User: The target is a DUF4625 domain-containing protein from the Bacteroidota/Chlorobiota group.

Target sequence: MKKPLSFIFLFASLVFLAGCSEEERVFEITKTEVFPMLIDSTTQQWEINIPIIVKGYSENRDGEQYVRKVMFKVELITPDGKKADTFEELDTATEEESKPDTKMDVQFYVQPADSGEYTAKISITDEFTKKTITKDQKFKVR

Starting binder: MPPELPDRLRGAADDASMVRYMRARYTEVLRRALDDDALYAEVLEGYLDFLRANGIDPASVRIPER

The two are predicted to dock like this:
């Protein structure tokens, strides 16, 4: 009744194509860097810019369109271990084309900024799969 | 003051778009600091360090001056 050879041939074809179609997206932060910038020396106000680039998030199809839903969360930790601020923004968008990556430019203001080593604790969640990836970025504020 | 989320280039991530954004931010802060010599000097030092770290000749960029 069943043709094991035909089924095996189909699997063999899929195995060959799997080698060529091994483009499963890895959900990861591909680029981030912290740029602390003094903006007022009298008040010791600092602007902290953290550009974040992410790839491998899910894209759901809505007709001919591609939908993403990616949560960007960053906690700014002071040198003495306290949470100075939190950034939390949902990147939800509908695009006409598949996008290989997305980015968020995270910005904090700290006033007055103590000298020392800060930590940006980055958490990125794909809201379709509920998968979360994290990265800690250490940086100095003079 | 609310965080300012600049418009982002959609599509492929590249270092050029991030460098372009940070160049604009440094330039804006330098322009605001024209009347504050200490702030201007510190921000300029940071901008020159940023440019060199990204392989950009500081002589090739326009820096706000009085």
């Amino acid at each position: 009744m069943k043709k094991p050879l035909s089924f095996i041939f189909l699997f063999a074809s899929l195995v060959f194509l799997a080698g060529c179609s091994e483009e499963e997206r890895v959900f990861e932060i591909t680029k981030t860097e912290v740029f602390p910038m003094l903006i007022d020396s009298t008040t010791q106000q600092w602007e902290i810019n953290i550009p974040i680039i992410v790839k491998g998030y899910s894209e759901n199809r809505d007709g001919e369109q591609y939908v993403r839903k990616v949560m960007f969360k960053v906690e700014l930790i002071t040198p003495d271990g306290k949470k100075a601020d939190t950034f939390e923004e949902l990147d939800t968008a509908t695009e006409e084309e598949s996008k290989p990556d997305t980015k968020m430019d995270v910005q904090f203001y700290v006033q007055p900024a103590d000298s020392g080593e800060y930590t940006a604790k980055i958490s990125i969640t794909d809201e379709f799969t509920k998968k979360t990836i994290t990265k800690d970025q250490k940086f100095k504020v003079r | 003051m609310p965080p300012e989320l600049p418009d982002r280039l959609r599509g492929a991530a590249d270092d050029a778009s991030m460098v372009r954004y940070m160049r604009a931010r440094y330039t804006e802060v330098l322009r605001r600091a024209l009347d504050d010599d200490a702030l201007y000097a510190e921000v300029l030092e940071g901008y020159l360090d940023f440019l060199r770290a990204n392989g950009i000749d500081p002589a090739s960029v326009r820096i706000p001056e009085r």

Expert: All structures and binding outcomes here are predictions from modelled interfaces, not measurements.

User: What happens if the binder takes Arg10 to Gln in a loop and Arg25 to Glu in helix 1?

Expert: This mutant is predicted to weaken binding. It removes two positive charges, but neither it nor the starting binder docks reliably, so contacts cannot explain the decline.

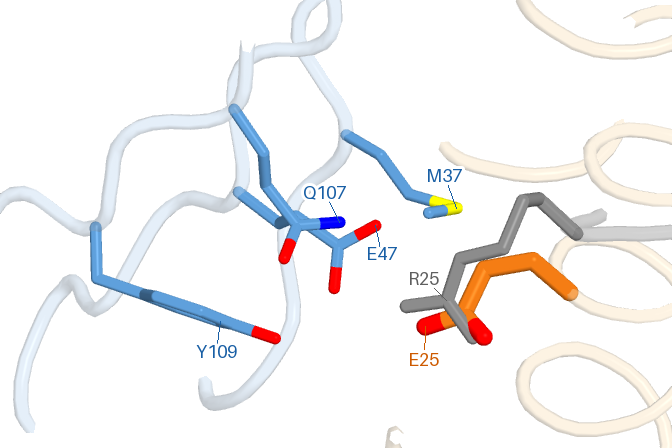
Arg25 to Glu near the target's Met37, Glu47, Gln107 and Tyr109, with old side chains gray, new ones orange and target residues blue. Dashes in these pictures mark polar contacts in a single prediction; a bond that most other predictions lack is treated as absent in the text.

User: What about Gly11 to Pro in the loop, Ser17 to Ala and Met18 to Leu in helix 1, and Leu48 to Ala in helix 2?

Expert: Predicted binding is essentially unchanged. The placement remains uncertain, and the starting binder stays the best design so far.

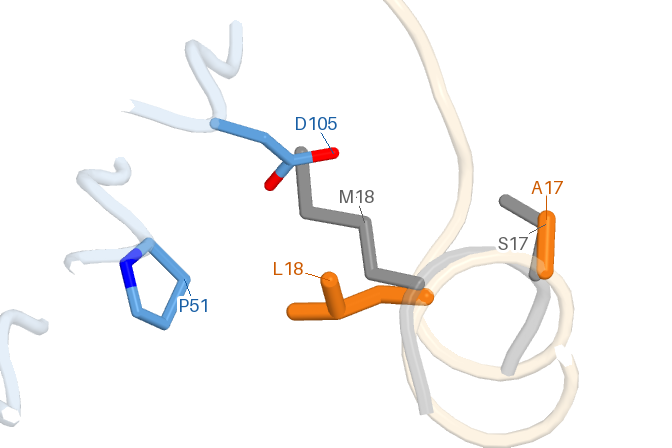
Met18 to Leu and Ser17 to Ala, overlaid near the target's Pro51 and Asp105.

User: And Pro3 to His, Gly11 to Tyr, Met22 to Asp and Val29 to Trp?

Expert: Together they are predicted to weaken binding. Helix 1 gains a charge and a bulky ring, but no dependable interface emerges to show why that matters.

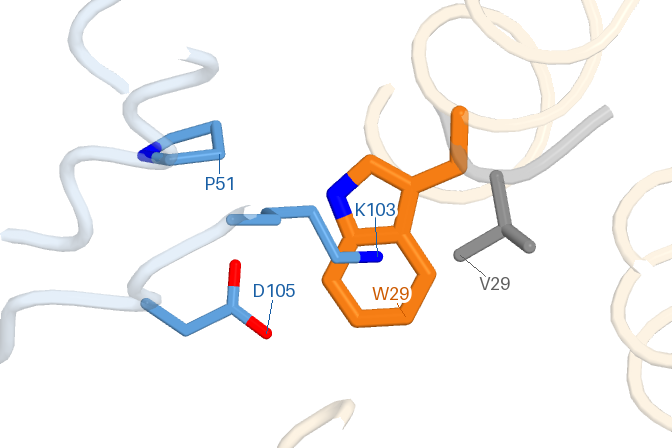
Val29 to Trp, overlaid near the target's Pro51, Lys103 and Asp105.

User: How about Leu5 to Glu and Arg8 to Ile in the loop, with Leu39 to Arg and Glu42 to Asn in helix 2?

Expert: Binding is predicted to weaken. Two leucines become charged, though without a settled pose the cause is unclear.

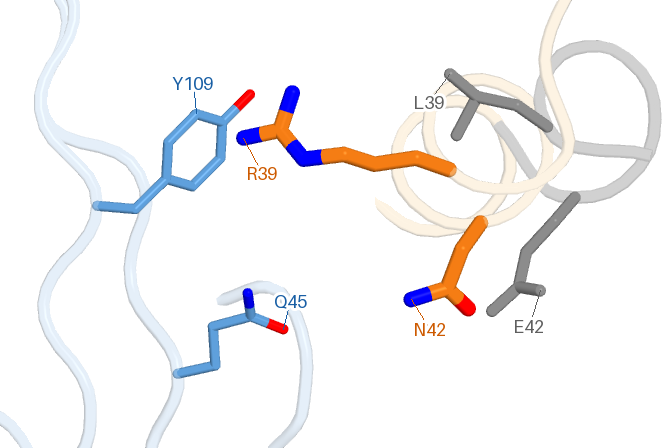
Leu39 to Arg and Glu42 to Asn, overlaid near the target's Gln45 and Tyr109.

User: Suppose Leu39 to Arg comes with Met1 to Val, Met18 to Val and Phe50 to Ile?

Expert: The prediction is weaker binding, again without reliable docking. Arg39 appears in both this mutant and the previous one, but neither isolates it.

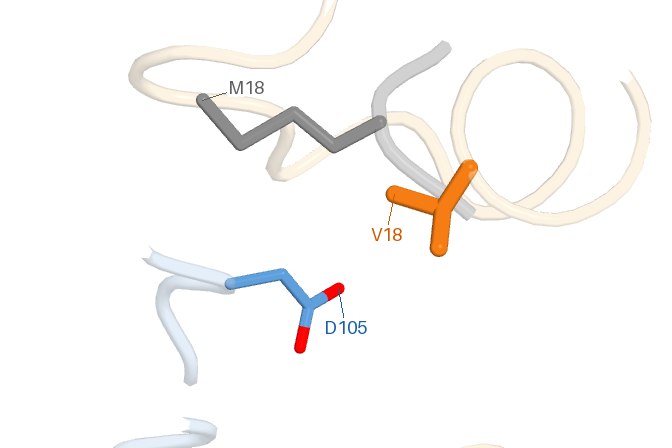
Met18 to Val, overlaid near the target's Asp105.

User: What do Glu4 to Leu, Asp14 to Val, Met18 to Tyr and Met22 to Phe do?

Expert: They are predicted to weaken binding. More hydrophobic loops and two new rings on helix 1 still yield no trustworthy contacts, so the starting binder stands.

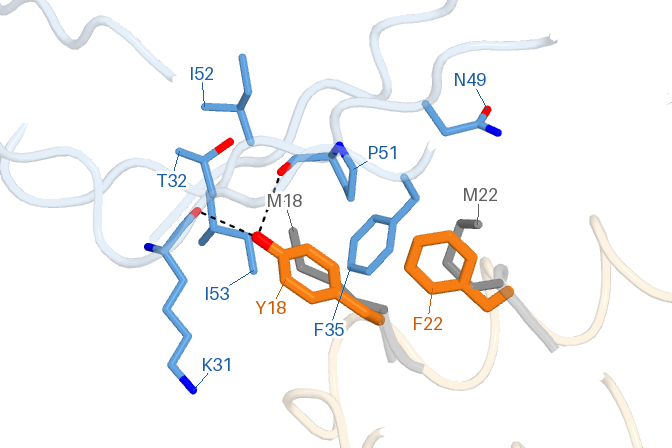
Met18 to Tyr and Met22 to Phe near the target's Phe35, Asn49 and Pro51.

User: What about Leu39 to Trp alone?

Expert: It is predicted to strengthen binding greatly. The previously unsettled binder now has a defined pose, with Trp39 on helix 2 lying against the target's Leu38, Ile39, Asp40 and Ser41 and hydrogen bonding to the backbone of Leu38. Tryptophan offers a broad ring and an NH donor, both absent from leucine, which probably lets it anchor this strand edge. This becomes the best design so far.

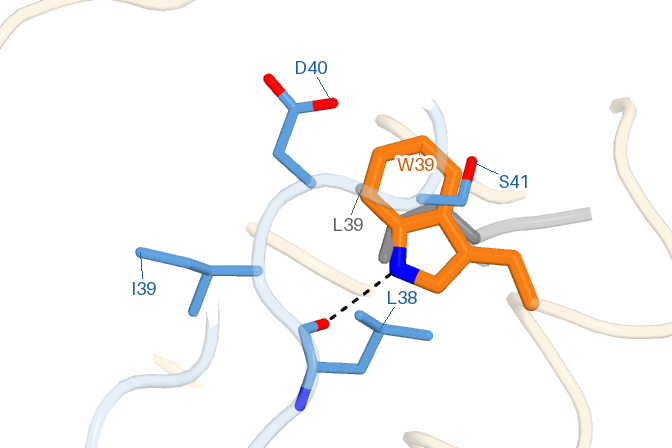
Leu39 to Trp beside the target's Leu38, Ile39, Asp40 and Ser41.

User: On that design, what do Leu9 to Tyr and Met18 to Lys do?

Expert: The pair is predicted to weaken binding. Tyr9 meets the target's Asp105 just as leucine does. Lys18 forms a salt bridge with Asp105, and the binder's Asp15 gains one with the target's Lys103, but methionine's contact with the target's Pro51 disappears. Exposed charge pairs may be poor compensation for that nonpolar contact.

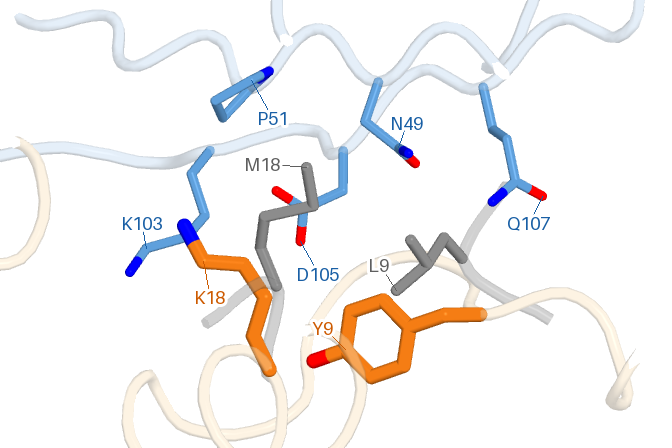
Met18 to Lys and Leu9 to Tyr near the target's Pro51, Lys103 and Asp105.

User: And Phe50 to Leu?

Expert: A large weakening of binding is predicted. Phe50 on helix 2 rests against the target's Phe35, whereas with leucine the binder no longer docks reliably. The smaller side chain presumably cannot replace that meeting of aromatic rings.

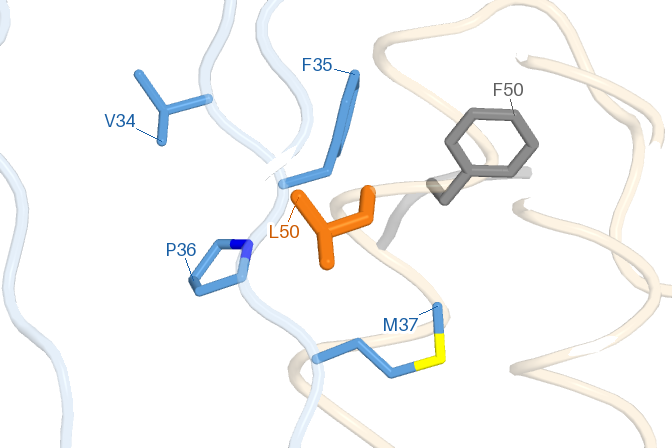
Phe50 to Leu, overlaid near the target's Val34, Phe35, Pro36 and Met37.

User: How do Ala13 to Arg, Asp15 to Gly, Met18 to Tyr and Trp39 to Val fare?

Expert: They are predicted to weaken binding sharply. Val39 still reaches the target's Leu38 and Ser41 but loses Ile39, Asp40 and the backbone hydrogen bond. Tyr18 keeps methionine's partners, Arg13 and Gly15 only graze the target, and the binder's Leu9 leaves the target's Asp105. Losing tryptophan is the likeliest cause, though it is not isolated here.

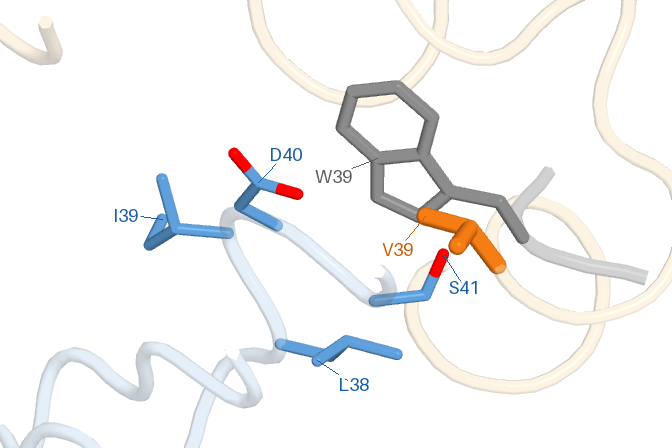
Trp39 to Val beside the target's Leu38, Ile39, Asp40 and Ser41.

User: What about Asp15 to Glu with Phe50 to Trp?

Expert: Predicted binding weakens greatly. Trp50 still meets the target's Phe35, but the pose shifts. Position 15 moves from brushing the target's Lys103 to lying against its Lys31, and the binder's Leu9 loses the target's Asp105. Either larger side chain could be displacing the binder.

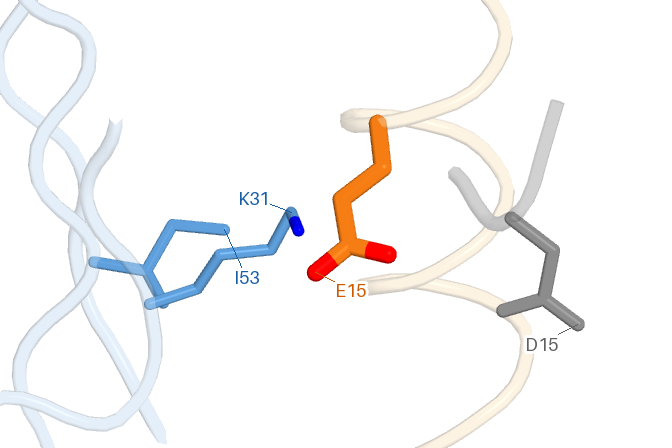
Asp15 to Glu, overlaid near the target's Lys31 and Ile53.

User: And Ala13 to Pro in the loop, with Asn54 to Gln in helix 2?

Expert: These are predicted to strengthen binding. Pro13 only brushes the target's Lys103, giving up alanine's faint contact with Asp105, and Gln54 skims the target's Lys31 and Phe35 as asparagine does. The gains lie elsewhere: the binder's Arg10 settles against the target's Glu89, and its Asp15 forms a salt bridge with the target's Lys103. Proline may stiffen the loop helpfully, though the two effects cannot be separated. Both substitutions join Trp39 in the best design so far.

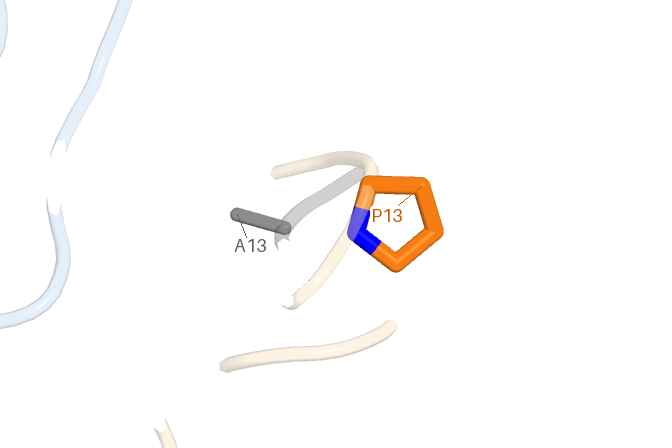
Ala13 to Pro, overlaid, with no target residue close enough to draw.

User: What does Tyr26 to Met do in helix 1?

Expert: It is predicted to weaken binding substantially. Both side chains touch the target's Met37, but the binder's Val43 slips from the target's Leu38 to Met37, and the Asp15 bridge to the target's Lys103 breaks. The rigid ring may help hold both helices in position.

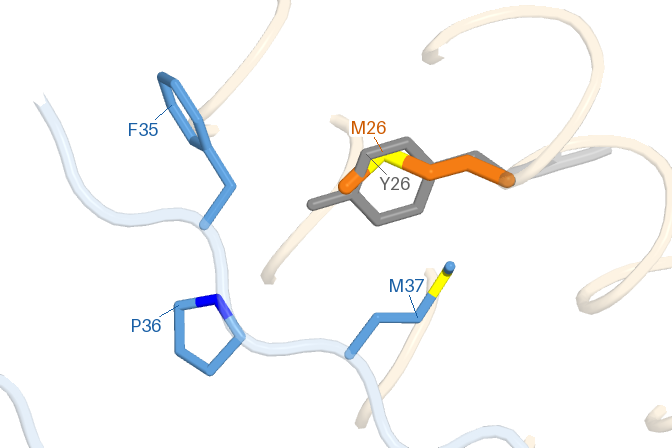
Tyr26 to Met near the target's Phe35, Pro36 and Met37.

User: And Asp36 to Val, between the helices?

Expert: Binding is predicted to weaken greatly. Asp36 hydrogen bonds to the target's Ser41, which valine's side chain cannot do, and the mutant has no dependable pose. That bond probably steadies the loop leading into the binder's Trp39.

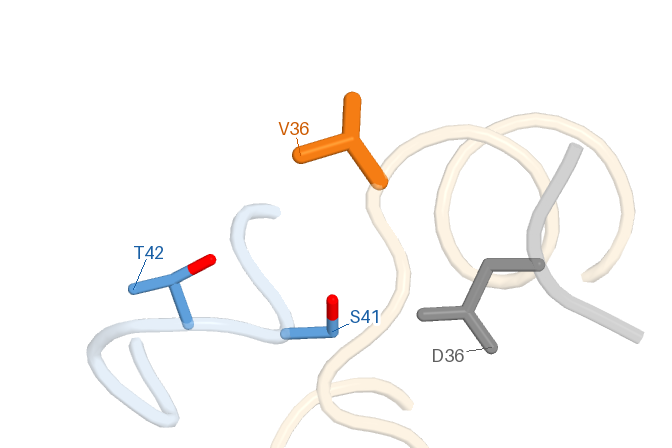
Asp36 to Val, overlaid near the target's Ser41 and Thr42.

User: What about Trp39 to Arg?

Expert: The prediction is a severe weakening of binding. Arginine hydrogen bonds to the backbone of the target's Ile39 instead of Leu38 and loses tryptophan's packing. The pose shifts, and despite new contacts elsewhere, the binder's salt bridges to the target's Glu89 and Lys103 break. A donor without the broad ring seems insufficient.

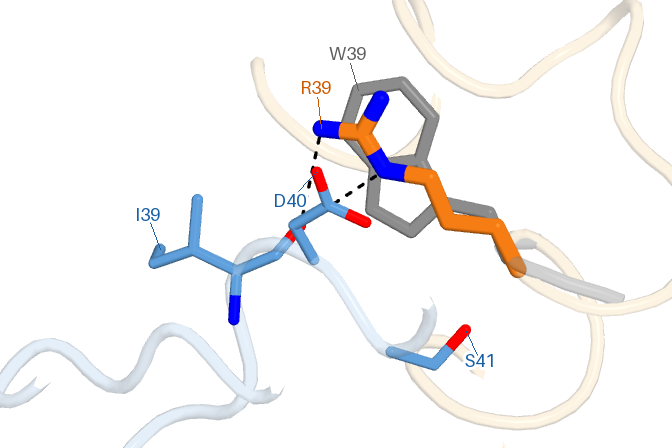
Trp39 to Arg, overlaid near the target's Ile39, Asp40 and Ser41.

User: How about Leu9 to Ile, Met22 to Leu, Val29 to Ala and Arg32 to Ala?

Expert: This mutant is predicted to weaken binding greatly. Ile9 loosens the contact with the target's Asp105, Leu22 keeps the target's Asn49 but loses Phe35, and Ala29 keeps the target's Met37 but loses Ile39. Ala32 also gives up a light touch on Ile39. The thinner packing probably outweighs a new salt bridge between the binder's Arg8 and the target's Glu89.

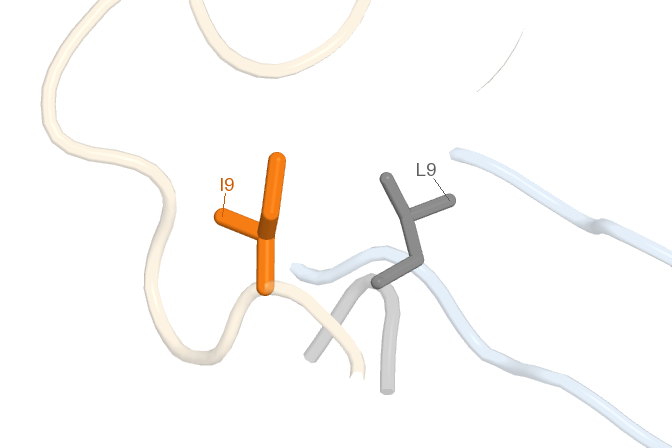
Leu9 to Ile, overlaid, with no target residue close enough to draw.

User: What do Met1 to Leu, Asp14 to His, Ser17 to Ala and Met18 to Phe do?

Expert: They are predicted to strengthen binding. Where Asp14 only grazes the target's Lys103, His14 lies against its Pro51 and Ile53. Phe18 retains the target's Pro51 and Asp105 and adds Phe35 and Asn49. Positions 1 and 17 make no lasting contact either way, so the two rings covering this largely nonpolar patch probably share the credit. All four substitutions enter the best design so far.

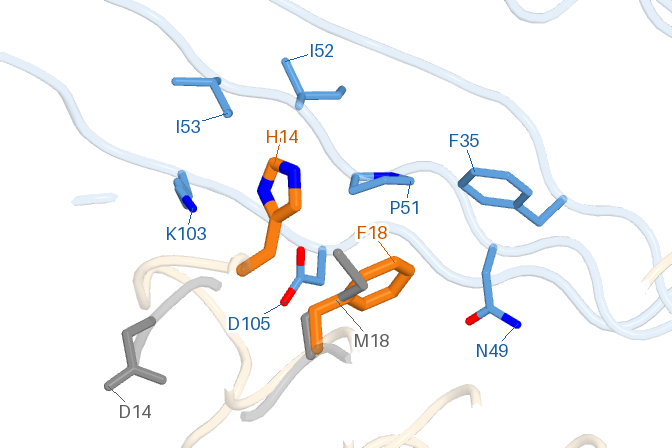
Met18 to Phe and Asp14 to His near the target's Phe35, Asn49, Pro51 and Ile53.

User: And Phe18 to Asn with Tyr26 to Arg?

Expert: Much weaker binding is predicted. The rings covering the target's Phe35, Asn49, Pro51, Asp105 and Met37 give way to polar side chains, and reliable docking is lost. Either substitution could be responsible.

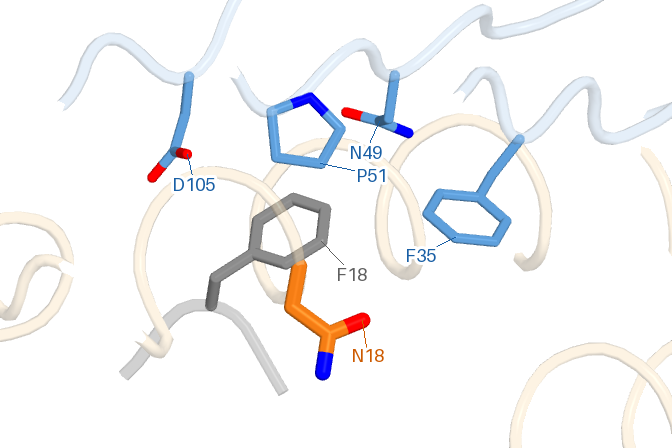
Phe18 to Asn, overlaid near the target's Phe35, Asn49, Pro51 and Asp105.

User: Which design is best overall, and what does this target want?

Expert: The best carries Met1 to Leu, Ala13 to Pro, Asp14 to His, Ser17 to Ala, Met18 to Phe, Leu39 to Trp and Asn54 to Gln. It is predicted to bind far more strongly than the starting binder, with a well-defined interface.

Final binder: LPPELPDRLRGAPHDAAFVRYMRARYTEVLRRALDDDAWYAEVLEGYLDFLRAQGIDPASVRIPER

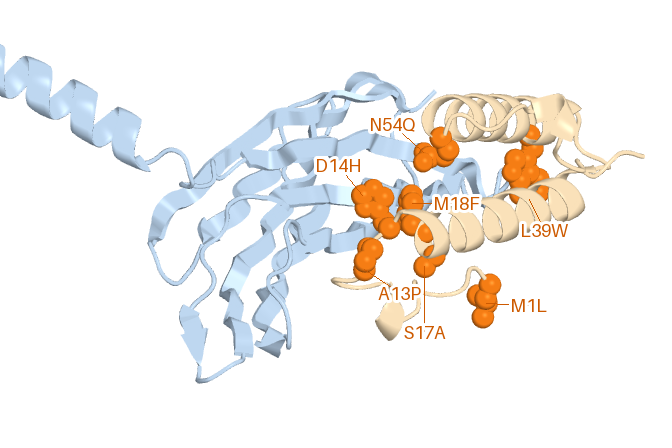
The final complex, with the target pale blue, the binder pale orange and the changed side chains as orange spheres.

The predictions favor aromatic and nonpolar cover across the target's strands. Single substitutions give the firmest support to the binder's Trp39, with its ring and donor at the target's Leu38 through Ser41, Phe50 against the target's Phe35, and Tyr26 against the target's Met37. They also support a hydrogen-bonding side chain at binder position 36 for the target's Ser41. Grouped substitutions suggest keeping the binder's His14 and Phe18 over the target's Pro51, Met22 reaching its Phe35, Val29 reaching its Ile39, and Pro13 in the loop.

Polar contacts surround this core, though none is tested alone. The binder's Arg10 pairs with the target's Glu89, Arg25 with its Glu47, and Glu42 and Glu45 with its Arg142, while the binder's Tyr21 hydrogen bonds to the target's Glu47 and Gln107.

The predictions argue against shrinking the core side chains, trading their packing for charge, or making position 36 nonpolar. Bulk alone is not favored either, since several mutants with added rings are predicted to bind more weakly.